# Design review: a nanobody against an HTH cro/C1-type domain-containing protein

The target is an HTH cro/C1-type domain-containing protein; its sequence as modelled is: MHIRWKLRMAAAQREVWTGTQLRRLLAERGGLELSSASVSALFTKEPSQIKLSTLLALCAALDCTPNDLFDLDTTPDRVPAEPSAPTASEPAARRVGGRSMPPV

The starting binder is a nanobody, numbered sequentially along its chain: QVQLVESGGGLVQAGGTLKLSCAASGSTSDILIMAWYRQAPGKQRELVASIILDSDLYYADSVKGRFTISKDNAENTLYLRMNSLKPEDTAVYYCKAFSRGGNRFYSYWGQGTQVTVSS

Predicted starting complex, target first:
């Protein structure tokens, strides 16, 4: 069981595509002015913590509920649903250096 | 419905102090955010300070350390104590409440109170 952060999807559904747009709405509707870096982090990373005040300001900014910002997976923690990173296979970007320095 | 009435504005000399009040009435139990905004002549309305969930405070950088926002929950009154006032603080100050009804948020604005800071 885990929680997914889906701010970008909730924003996109409301025609909010950029951090600049969200930052403006947070100030205008949410009573909260965040730096451009903070807004970008909210769009690009899953937070390990979020203040209830920030969460509420986001809901006010996007006219949404907390359920629109989180995806709760109640499946038991046996198999993650997220995509795996590609397996690192033997073909590497720098293959020549990965085998032997001097060719024979 | 929520109604907001601001008071406490006026003319003050630079370096002076004012305290603004915003009395909220009506359906006040669902208010989640209260904030002060200001609008100087020829400029857009800007956020000054806010209280979110009666616990988290925000201040614009231009007023941080000089202004204090507070709320009296028993009287549903929002305050803005403004110290060390500057001519740049001259504006109409608006109270805003943001409340929840069902799955929607509703905004309510006061009519504003004028603050004029002379040099």
């Amino acid at each position: 069981m885990h929680i997914r952060w889906k701010l970008r999807m909730a924003a996109a559904q409301r025609e909010v595509w950029t951090g600049t747009q969200l930052r403006r709405l947070l100030a205008e509707r949410g009573g909260l002015e965040l730096s451009s870096a903070s807004v970008s982090a909210l769009f690009t990373k899953e937070p390990s913590q979020i203040k209830l005040s920030t969460l509420l300001a986001l809901c006010a900014a996007l006219d949404c509920t907390p359920n629109d910002l989180f995806d709760l997976d109640t499946t038991p923690d046996r198999v993650p649903a997220e995509p795996s990173a590609p397996t690192a296979s033997e073909p590497a970007a720098r293959r020549v250096g990965g085998r032997s320095m001097p060719p024979v | 419905q929520v109604q907001l009435v601001e008071s406490g504005g006026g003319l003050v000399q630079a370096g002076g102090t004012l305290k603004l009040s915003c009395a909220a009435s009506g359906s006040t139990s669902d208010i989640l955010i209260m904030a002060w905004y200001r609008q100087a002549p020829g400029k857009q309305r800007e956020l000054v300070a806010s209280i979110i969930l009666d616990s988290d405070l925000y201040y614009a950088d231009s007023v941080k350390g000089r202004f204090t926002i507070s709320k009296d929950n028993a009287e549903n009154t929002l305050y803005l104590r403004m110290n060390s006032l500057k001519p740049e603080d001259t504006a109409v100050y608006y109270c805003k409440a943001f409340s929840r009804g069902g799955n929607r948020f509703y905004s309510y604005w006061g009519q504003g109170t004028q603050v004029t800071v002379s040099s």

Nothing described here has been made or assayed: the structures are models, and every effect on binding is a prediction.

## The CDR3 loop tip

Variant G101L changes a glycine of the binder's CDR3 to leucine. Its predicted target affinity is similar to that of the reference, which at this point is the starting design. Gly101 has no lasting contact with the target, and neither does Leu101. The only shift is nearby, where the binder's Phe98 now also touches target Arg29. A side chain that points away from the target probably has little to offer, even when it is greasy. The reference stays as it was.

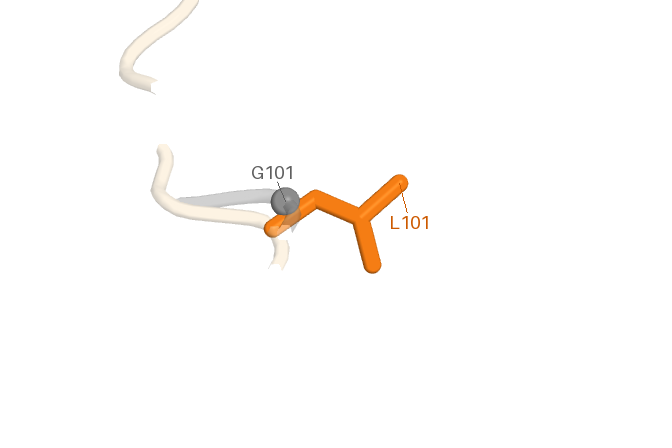
G101L in CDR3, with the old side chain gray and the new one orange; target residues would be blue, but none lies close enough to be drawn. The close-ups each come from a single predicted structure, whose polar contacts are dashed; the text counts only contacts that most of the models share.

## The CDR2 strand over Gly31 and Ser53

Against the reference, I52V in CDR2 likely loses on binding, and by a wide margin. Ile52 sits against target Ser53 and Leu56. Valine is also hydrophobic but one methylene shorter, and with it the model no longer places the binder reliably, so no contacts can be read for Val52. The likely inference is that this pocket needs isoleucine's full length. The starting design remains the reference.

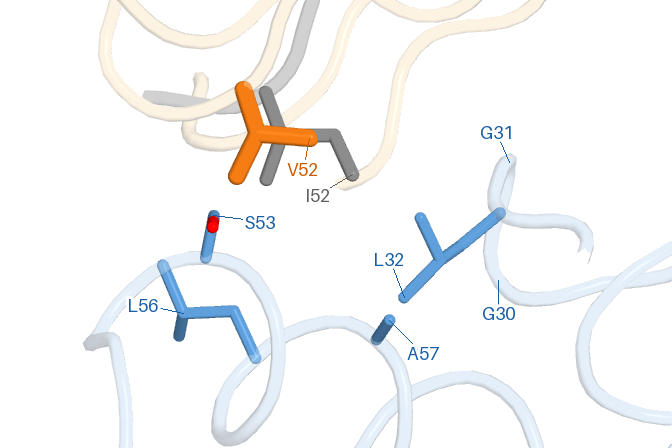
I52V in CDR2, near target Leu32, Ser53 and Leu56.

For the S50A variant, also in CDR2, binding to the target probably deteriorates sharply. The side chain of Ser50 hydrogen-bonds to the backbone of target Gly31 and rests against that residue. Alanine is nearly the same size but has no hydroxyl, so it cannot make the bond, and the modelled placement becomes unreliable. The lost hydrogen bond is the natural suspect. The substitution is not kept.

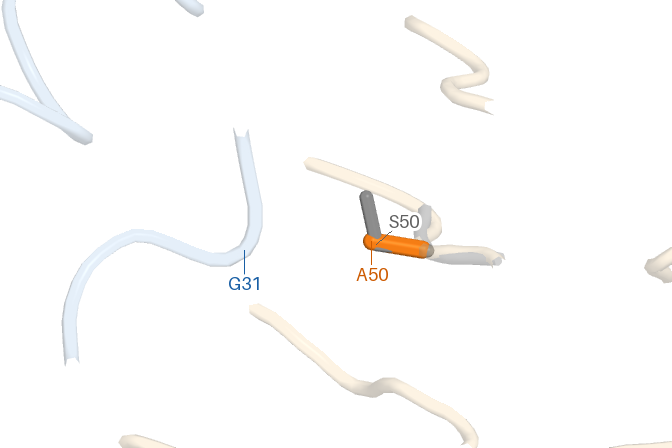
S50A in CDR2, laid onto the earlier design's pose, near target Gly31.

If the binder undergoes Y58N, at the far end of CDR2, its complex with the target is predicted to form more readily, a plain gain. Tyr58 lies against target Leu32 and Glu33 and hydrogen-bonds to Glu33. Asn58 gives that up and only grazes Gly31 and Leu32. On contacts alone this should be a loss, so they do not explain the gain; one possibility is that the bulky ring fitted poorly here. Y58N is carried forward, and the design with Asn58 is the new reference.

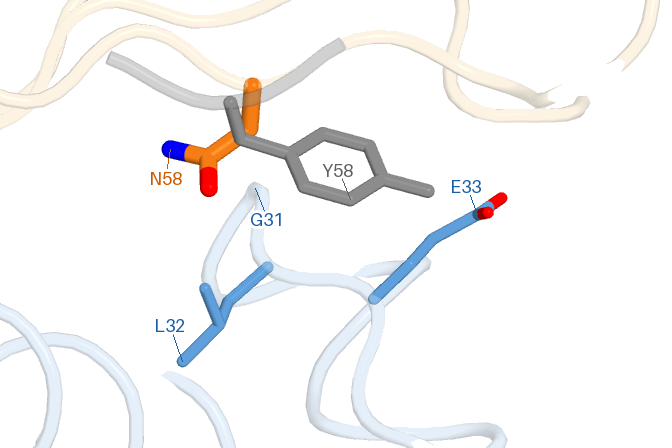
Y58N in CDR2, near target Gly31, Leu32 and Glu33.

S50I on the target: probable impairment, and a large one. In the new reference, Ser50 still hydrogen-bonds through its side chain to the backbone of Gly31. Isoleucine is bulkier and cannot hydrogen-bond, and the model finds no dependable placement for it. Alanine at this position was small and isoleucine is large, yet both are predicted to do badly; what they share is the missing hydroxyl. The reference keeps Ser50.

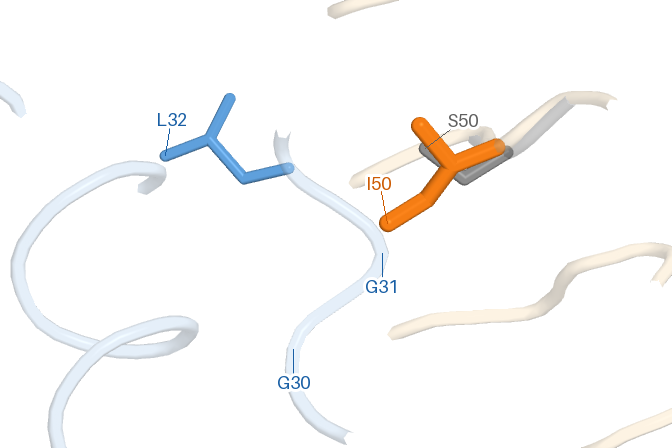
S50I in CDR2, laid onto the earlier design's pose, near target Gly30, Gly31 and Leu32.

## Where CDR1 and CDR2 meet the target helix

The double variant I33S with I52E likely disfavors complex formation, strongly. Ile33, in CDR1, packs against target Gly30 and Leu56, while Ile52 now rests on Ser53. The pair puts a small polar side chain at one position and a negative charge at the other, and neither can be placed with any certainty. Loss of hydrophobic contact is a fair inference for the two together, but this variant cannot divide the blame. Both isoleucines stay in the reference.

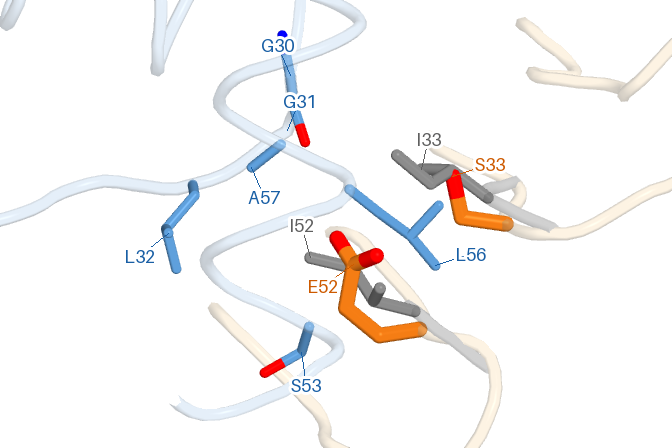
I33S and I52E, laid onto the earlier design's pose, near target Gly30, Ser53 and Leu56.

## CDR3 against Arg29 and Ala60

Variant F98W, in CDR3, has a lower predicted affinity for the target than the reference. Phe98 sits on target Ala60. Trp98 appears to do more: it touches Arg29, Gly30 and Gly31, and its side chain hydrogen-bonds to the backbone of Arg29. Meanwhile the binder's Phe105 loses its contacts with Thr65 and Pro66. The larger ring may gain its own contacts at the expense of Phe105's. The reference is unchanged.

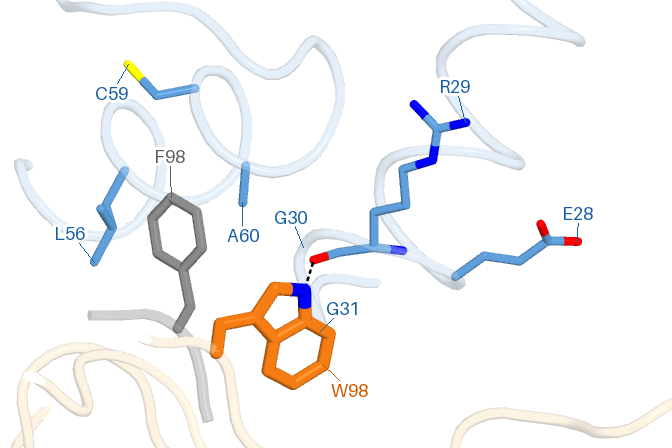
F98W in CDR3, near target Arg29, Gly30, Gly31 and Ala60.

## CDR2 and CDR3 on either side of Leu56

Against the reference, I52Q likely loses on binding, though less severely than the earlier changes at this position. Gln52 keeps the contact with target Ser53 and adds a side-chain hydrogen bond to the backbone of Gly30. Nearby, the binder's Leu53 gains Ser53 and Asn58 gains Leu32. More contacts do not bring a better prediction; burying a polar amide where a hydrophobic side chain sat probably carries a cost. Ile52 is retained.

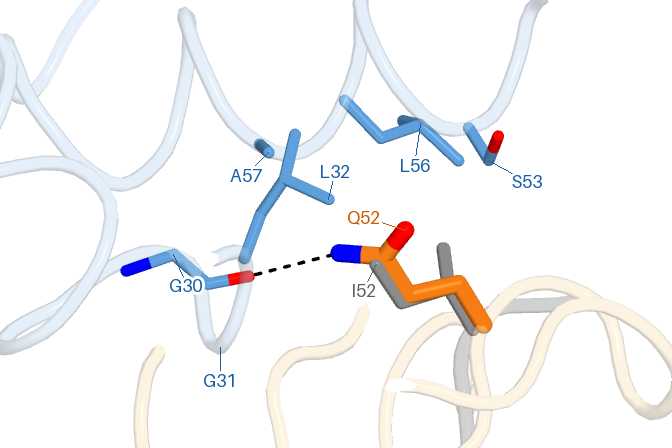
I52Q in CDR2, near target Gly30, Leu32, Ser53 and Leu56.

For the variant carrying I52V and F105Y together, binding to the target probably deteriorates a great deal. Val52 still touches Ser53. In CDR3, Phe105 packs on target Leu56, Cys59, Cys64, Thr65 and Pro66, whereas Tyr105 keeps only the last three. The added hydroxyl may suit the greasy Leu56 and Cys59 side poorly. I52V alone was already predicted to be costly in the starting design, so the share due to F105Y remains open. Neither change is adopted.

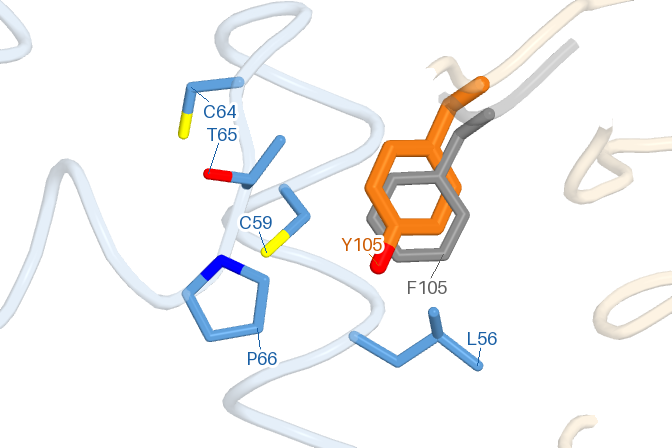
F105Y in CDR3, from the variant that also carries I52V, near target Leu56, Cys59, Cys64, Thr65 and Pro66.

If the binder undergoes S50T and D56I, both in CDR2, its complex with the target is expected to form far less readily. Ser50 supplies its usual hydrogen bond to the Gly31 backbone. Asp56 forms a salt bridge with target Lys51 and a hydrogen bond with Ser53. Threonine keeps a hydroxyl but adds bulk; isoleucine can make neither of the aspartate's polar contacts. The lost charge is a plausible cause, but the pair cannot be separated, and the modelled placement is uncertain. The reference holds.

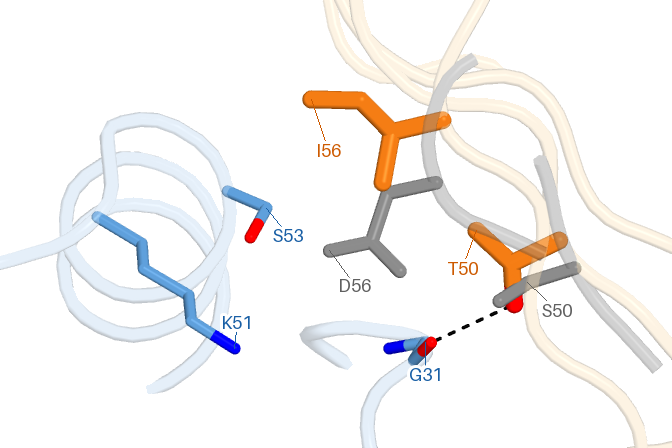
S50T and D56I in CDR2, near target Gly31, Lys51 and Ser53.

## The base of CDR3

K96G with Y106H on the target: probable improvement, and a large one. In the reference, the side chain of Lys96 hydrogen-bonds to the backbone of Arg29, while Tyr106 has no lasting contact. Neither Gly96 nor His106 holds on to the target. The changes appear elsewhere: the binder's Arg100 forms a salt bridge with target Asp63, Ile52 reaches Leu32, and Phe98 moves from Ala60 to Arg29. Tyr37 loses side-chain hydrogen bonds to the backbones of Glu28 and Gly31. The new salt bridge may contribute, but the contacts do not show which substitution matters. Both are carried forward together into the new reference.

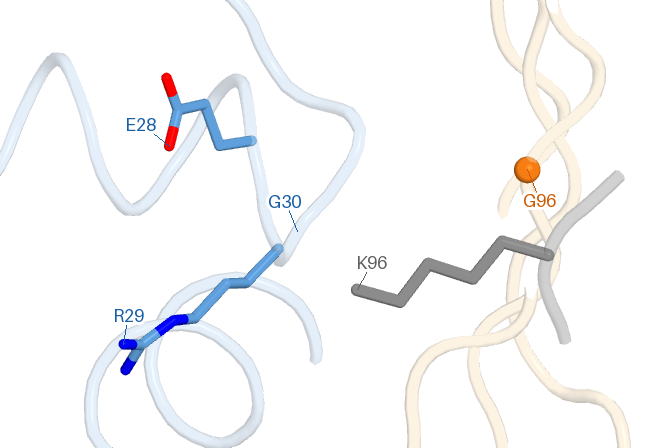
K96G in CDR3, from the variant that also carries Y106H, near target Glu28, Arg29 and Gly30.

F98I likely leaves complex formation unaffected in the predictions. Phe98 now lies on target Arg29; Ile98 makes only passing contact with Arg29 and Ala60, while the side chain of Tyr37 regains its hydrogen bond to the Glu28 backbone. An aromatic ring is probably not essential here, since a smaller hydrophobic side chain does about as well. With no gain predicted, the reference keeps Phe98.

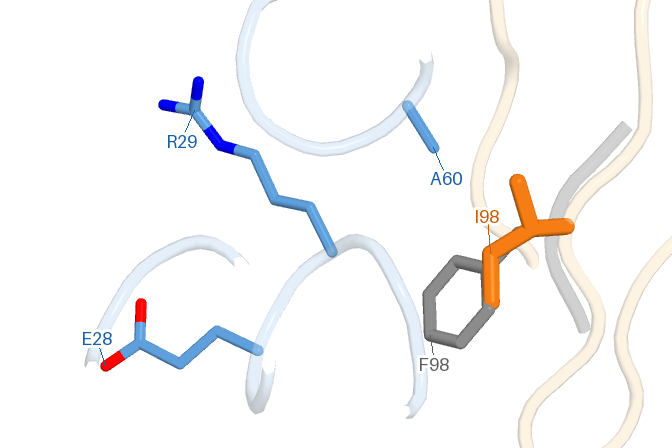
F98I in CDR3, near target Glu28, Arg29 and Ala60.

## CDR1 and CDR2 over Gly30 and Gly31

The variant with I33F in CDR1 and N58K in CDR2 has a much lower predicted affinity than the reference. Ile33 packs on target Gly30 and Leu56; Asn58 only grazes Gly31 and Leu32. Phenylalanine keeps the hydrophobic character but is larger, and lysine brings a positive charge. Neither new side chain is placed dependably. Crowding at position 33 is one possible reason, though the two effects cannot be told apart. The reference stands.

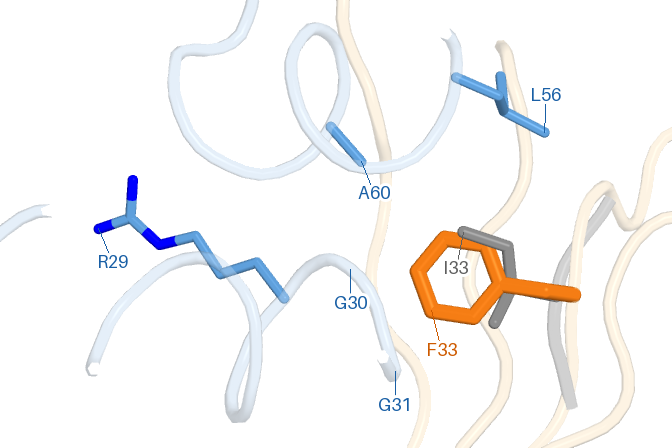
I33F in CDR1, from the variant that also carries N58K, laid onto the earlier design's pose, near target Gly30 and Leu56.

Against the reference, S50I with D56Y likely loses on binding, again heavily. The first substitution removes the side-chain hydrogen bond to the Gly31 backbone; the second removes the negative charge that pairs with target Lys51, along with the hydrogen bond to Ser53. No trustworthy placement results. S50I alone was predicted to be very damaging before K96G and Y106H were added, so it may account for much of this; what D56Y adds is unknown. Ser50 and Asp56 both remain.

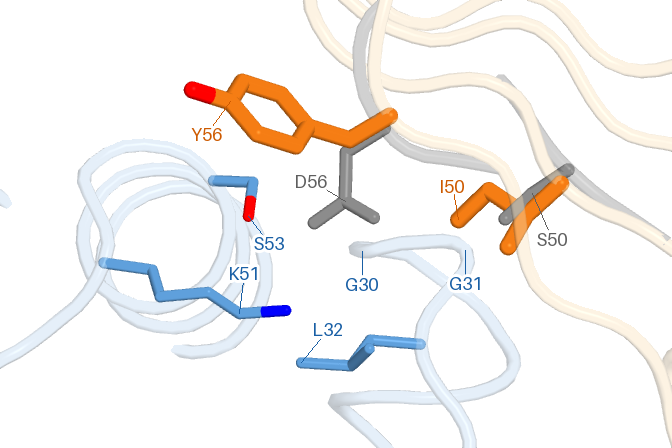
S50I and D56Y in CDR2, laid onto the earlier design's pose, near target Gly31, Lys51 and Ser53.

## Asp63 and the neighboring loops

For the R104I variant, in CDR3, binding to the target probably deteriorates. Arg104 forms a salt bridge with target Asp63. Ile104 merely brushes that residue, and the neighboring salt bridge from the binder's Arg100 disappears as well. An uncharged side chain cannot answer the aspartate's negative charge, which is the likely reason for the loss. The reference retains Arg104.

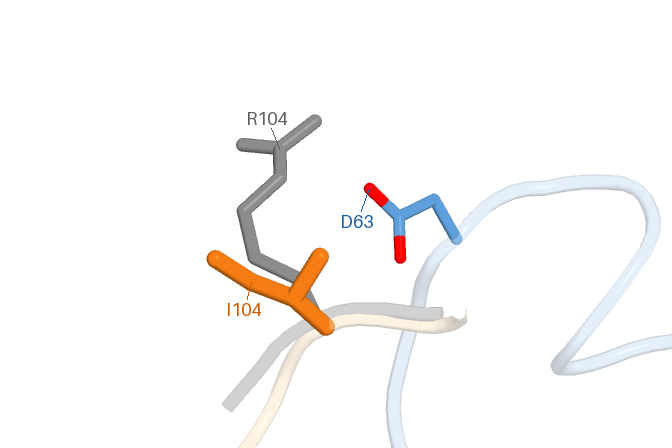
R104I in CDR3, near target Asp63.

If the binder undergoes I33Q, in CDR1, its complex with the target is predicted to form far less readily. Gln33 gains a side-chain hydrogen bond to the Gly30 backbone but gives up the packing on Gly30 and Leu56. Tyr37 regains its bond to the Glu28 backbone, yet Arg100 loses its salt bridge with Asp63, and the backbone of Phe105 loses its hydrogen bond to the same residue. The new polar contact probably does not repay the lost hydrophobic one. Ile33 stays.

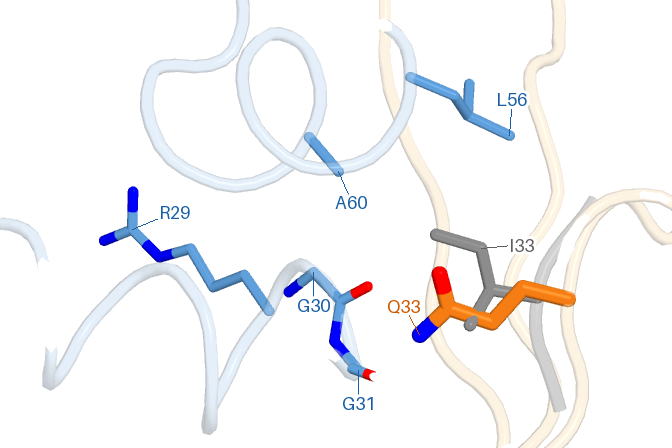
I33Q in CDR1, near target Gly30 and Leu56.

D30A on the target: probable wash. Asp30, also in CDR1, has no lasting contact with the target, and Ala30 has none either. Removing a charge that meets nothing would be expected to change little. The reference is not altered.

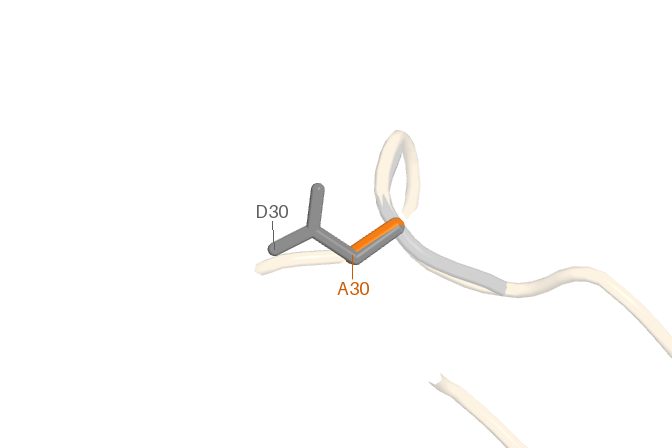
D30A in CDR1, the old binder laid onto the new pose; no target residue lies close enough to be drawn.

R104K likely leaves complex formation unaffected, by prediction. Lys104 keeps the salt bridge with target Asp63. Set beside the loss predicted for isoleucine, this suggests that the positive charge matters more here than arginine's particular shape. The reference keeps Arg104.

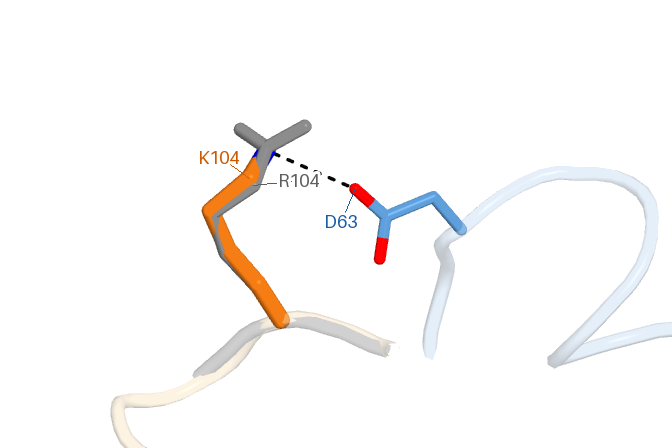
R104K in CDR3, near target Asp63.

## What this target wants from a binder

The overall best design is the starting nanobody with Y58N, K96G and Y106H, and its predicted binding is far better than the start's: QVQLVESGGGLVQAGGTLKLSCAASGSTSDILIMAWYRQAPGKQRELVASIILDSDLNYADSVKGRFTISKDNAENTLYLRMNSLKPEDTAVYYCGAFSRGGNRFHSYWGQGTQVTVSS

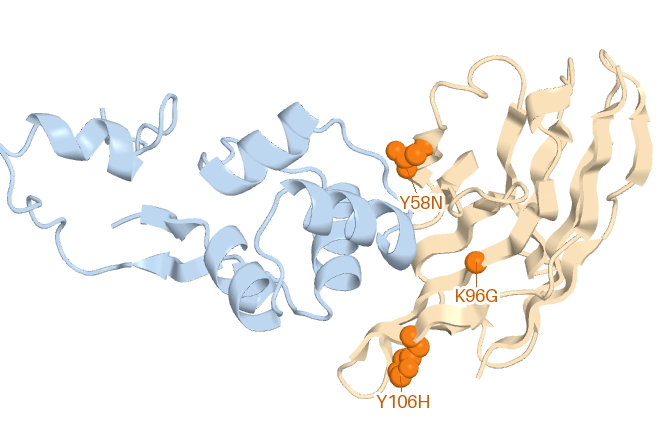
The whole final complex, target pale blue and binder pale orange, with the side chains that differ from the start as orange spheres.

The predictions favor a hydrophobic center bordered by specific polar contacts. Position 33 wants isoleucine against Gly30 and Leu56: glutamine is predicted to be very costly, and the pairs containing serine or phenylalanine fare no better. Position 52 also wants isoleucine, since even valine is expected to lose heavily. Phe105 covers Leu56 and Cys59 and is best left alone, although tyrosine was tried only alongside I52V.

Position 50 wants serine, whose hydroxyl reaches the Gly31 backbone; alanine and isoleucine both appear harmful, and threonine is untested on its own. Asp56 suits Lys51 and Ser53, but its substitutions came only in pairs, so its importance is inferred from its contacts. Position 104 wants a positive charge facing Asp63, from either arginine or lysine.

Position 98 accepts phenylalanine or isoleucine, while tryptophan looks too large. Asparagine is favored over tyrosine at 58, despite fewer contacts. Glycine at 96 and histidine at 106 are favored as a pair, with their separate shares unknown. Positions 30 and 101 touch nothing, and the changes tried there are predicted to be neutral.

What to avoid is trading the central isoleucines for polar side chains, stripping the hydroxyl from Ser50, or removing the charge opposite Asp63. Nor should contacts simply be counted: F98W and I52Q both gain some and are still predicted to bind less well.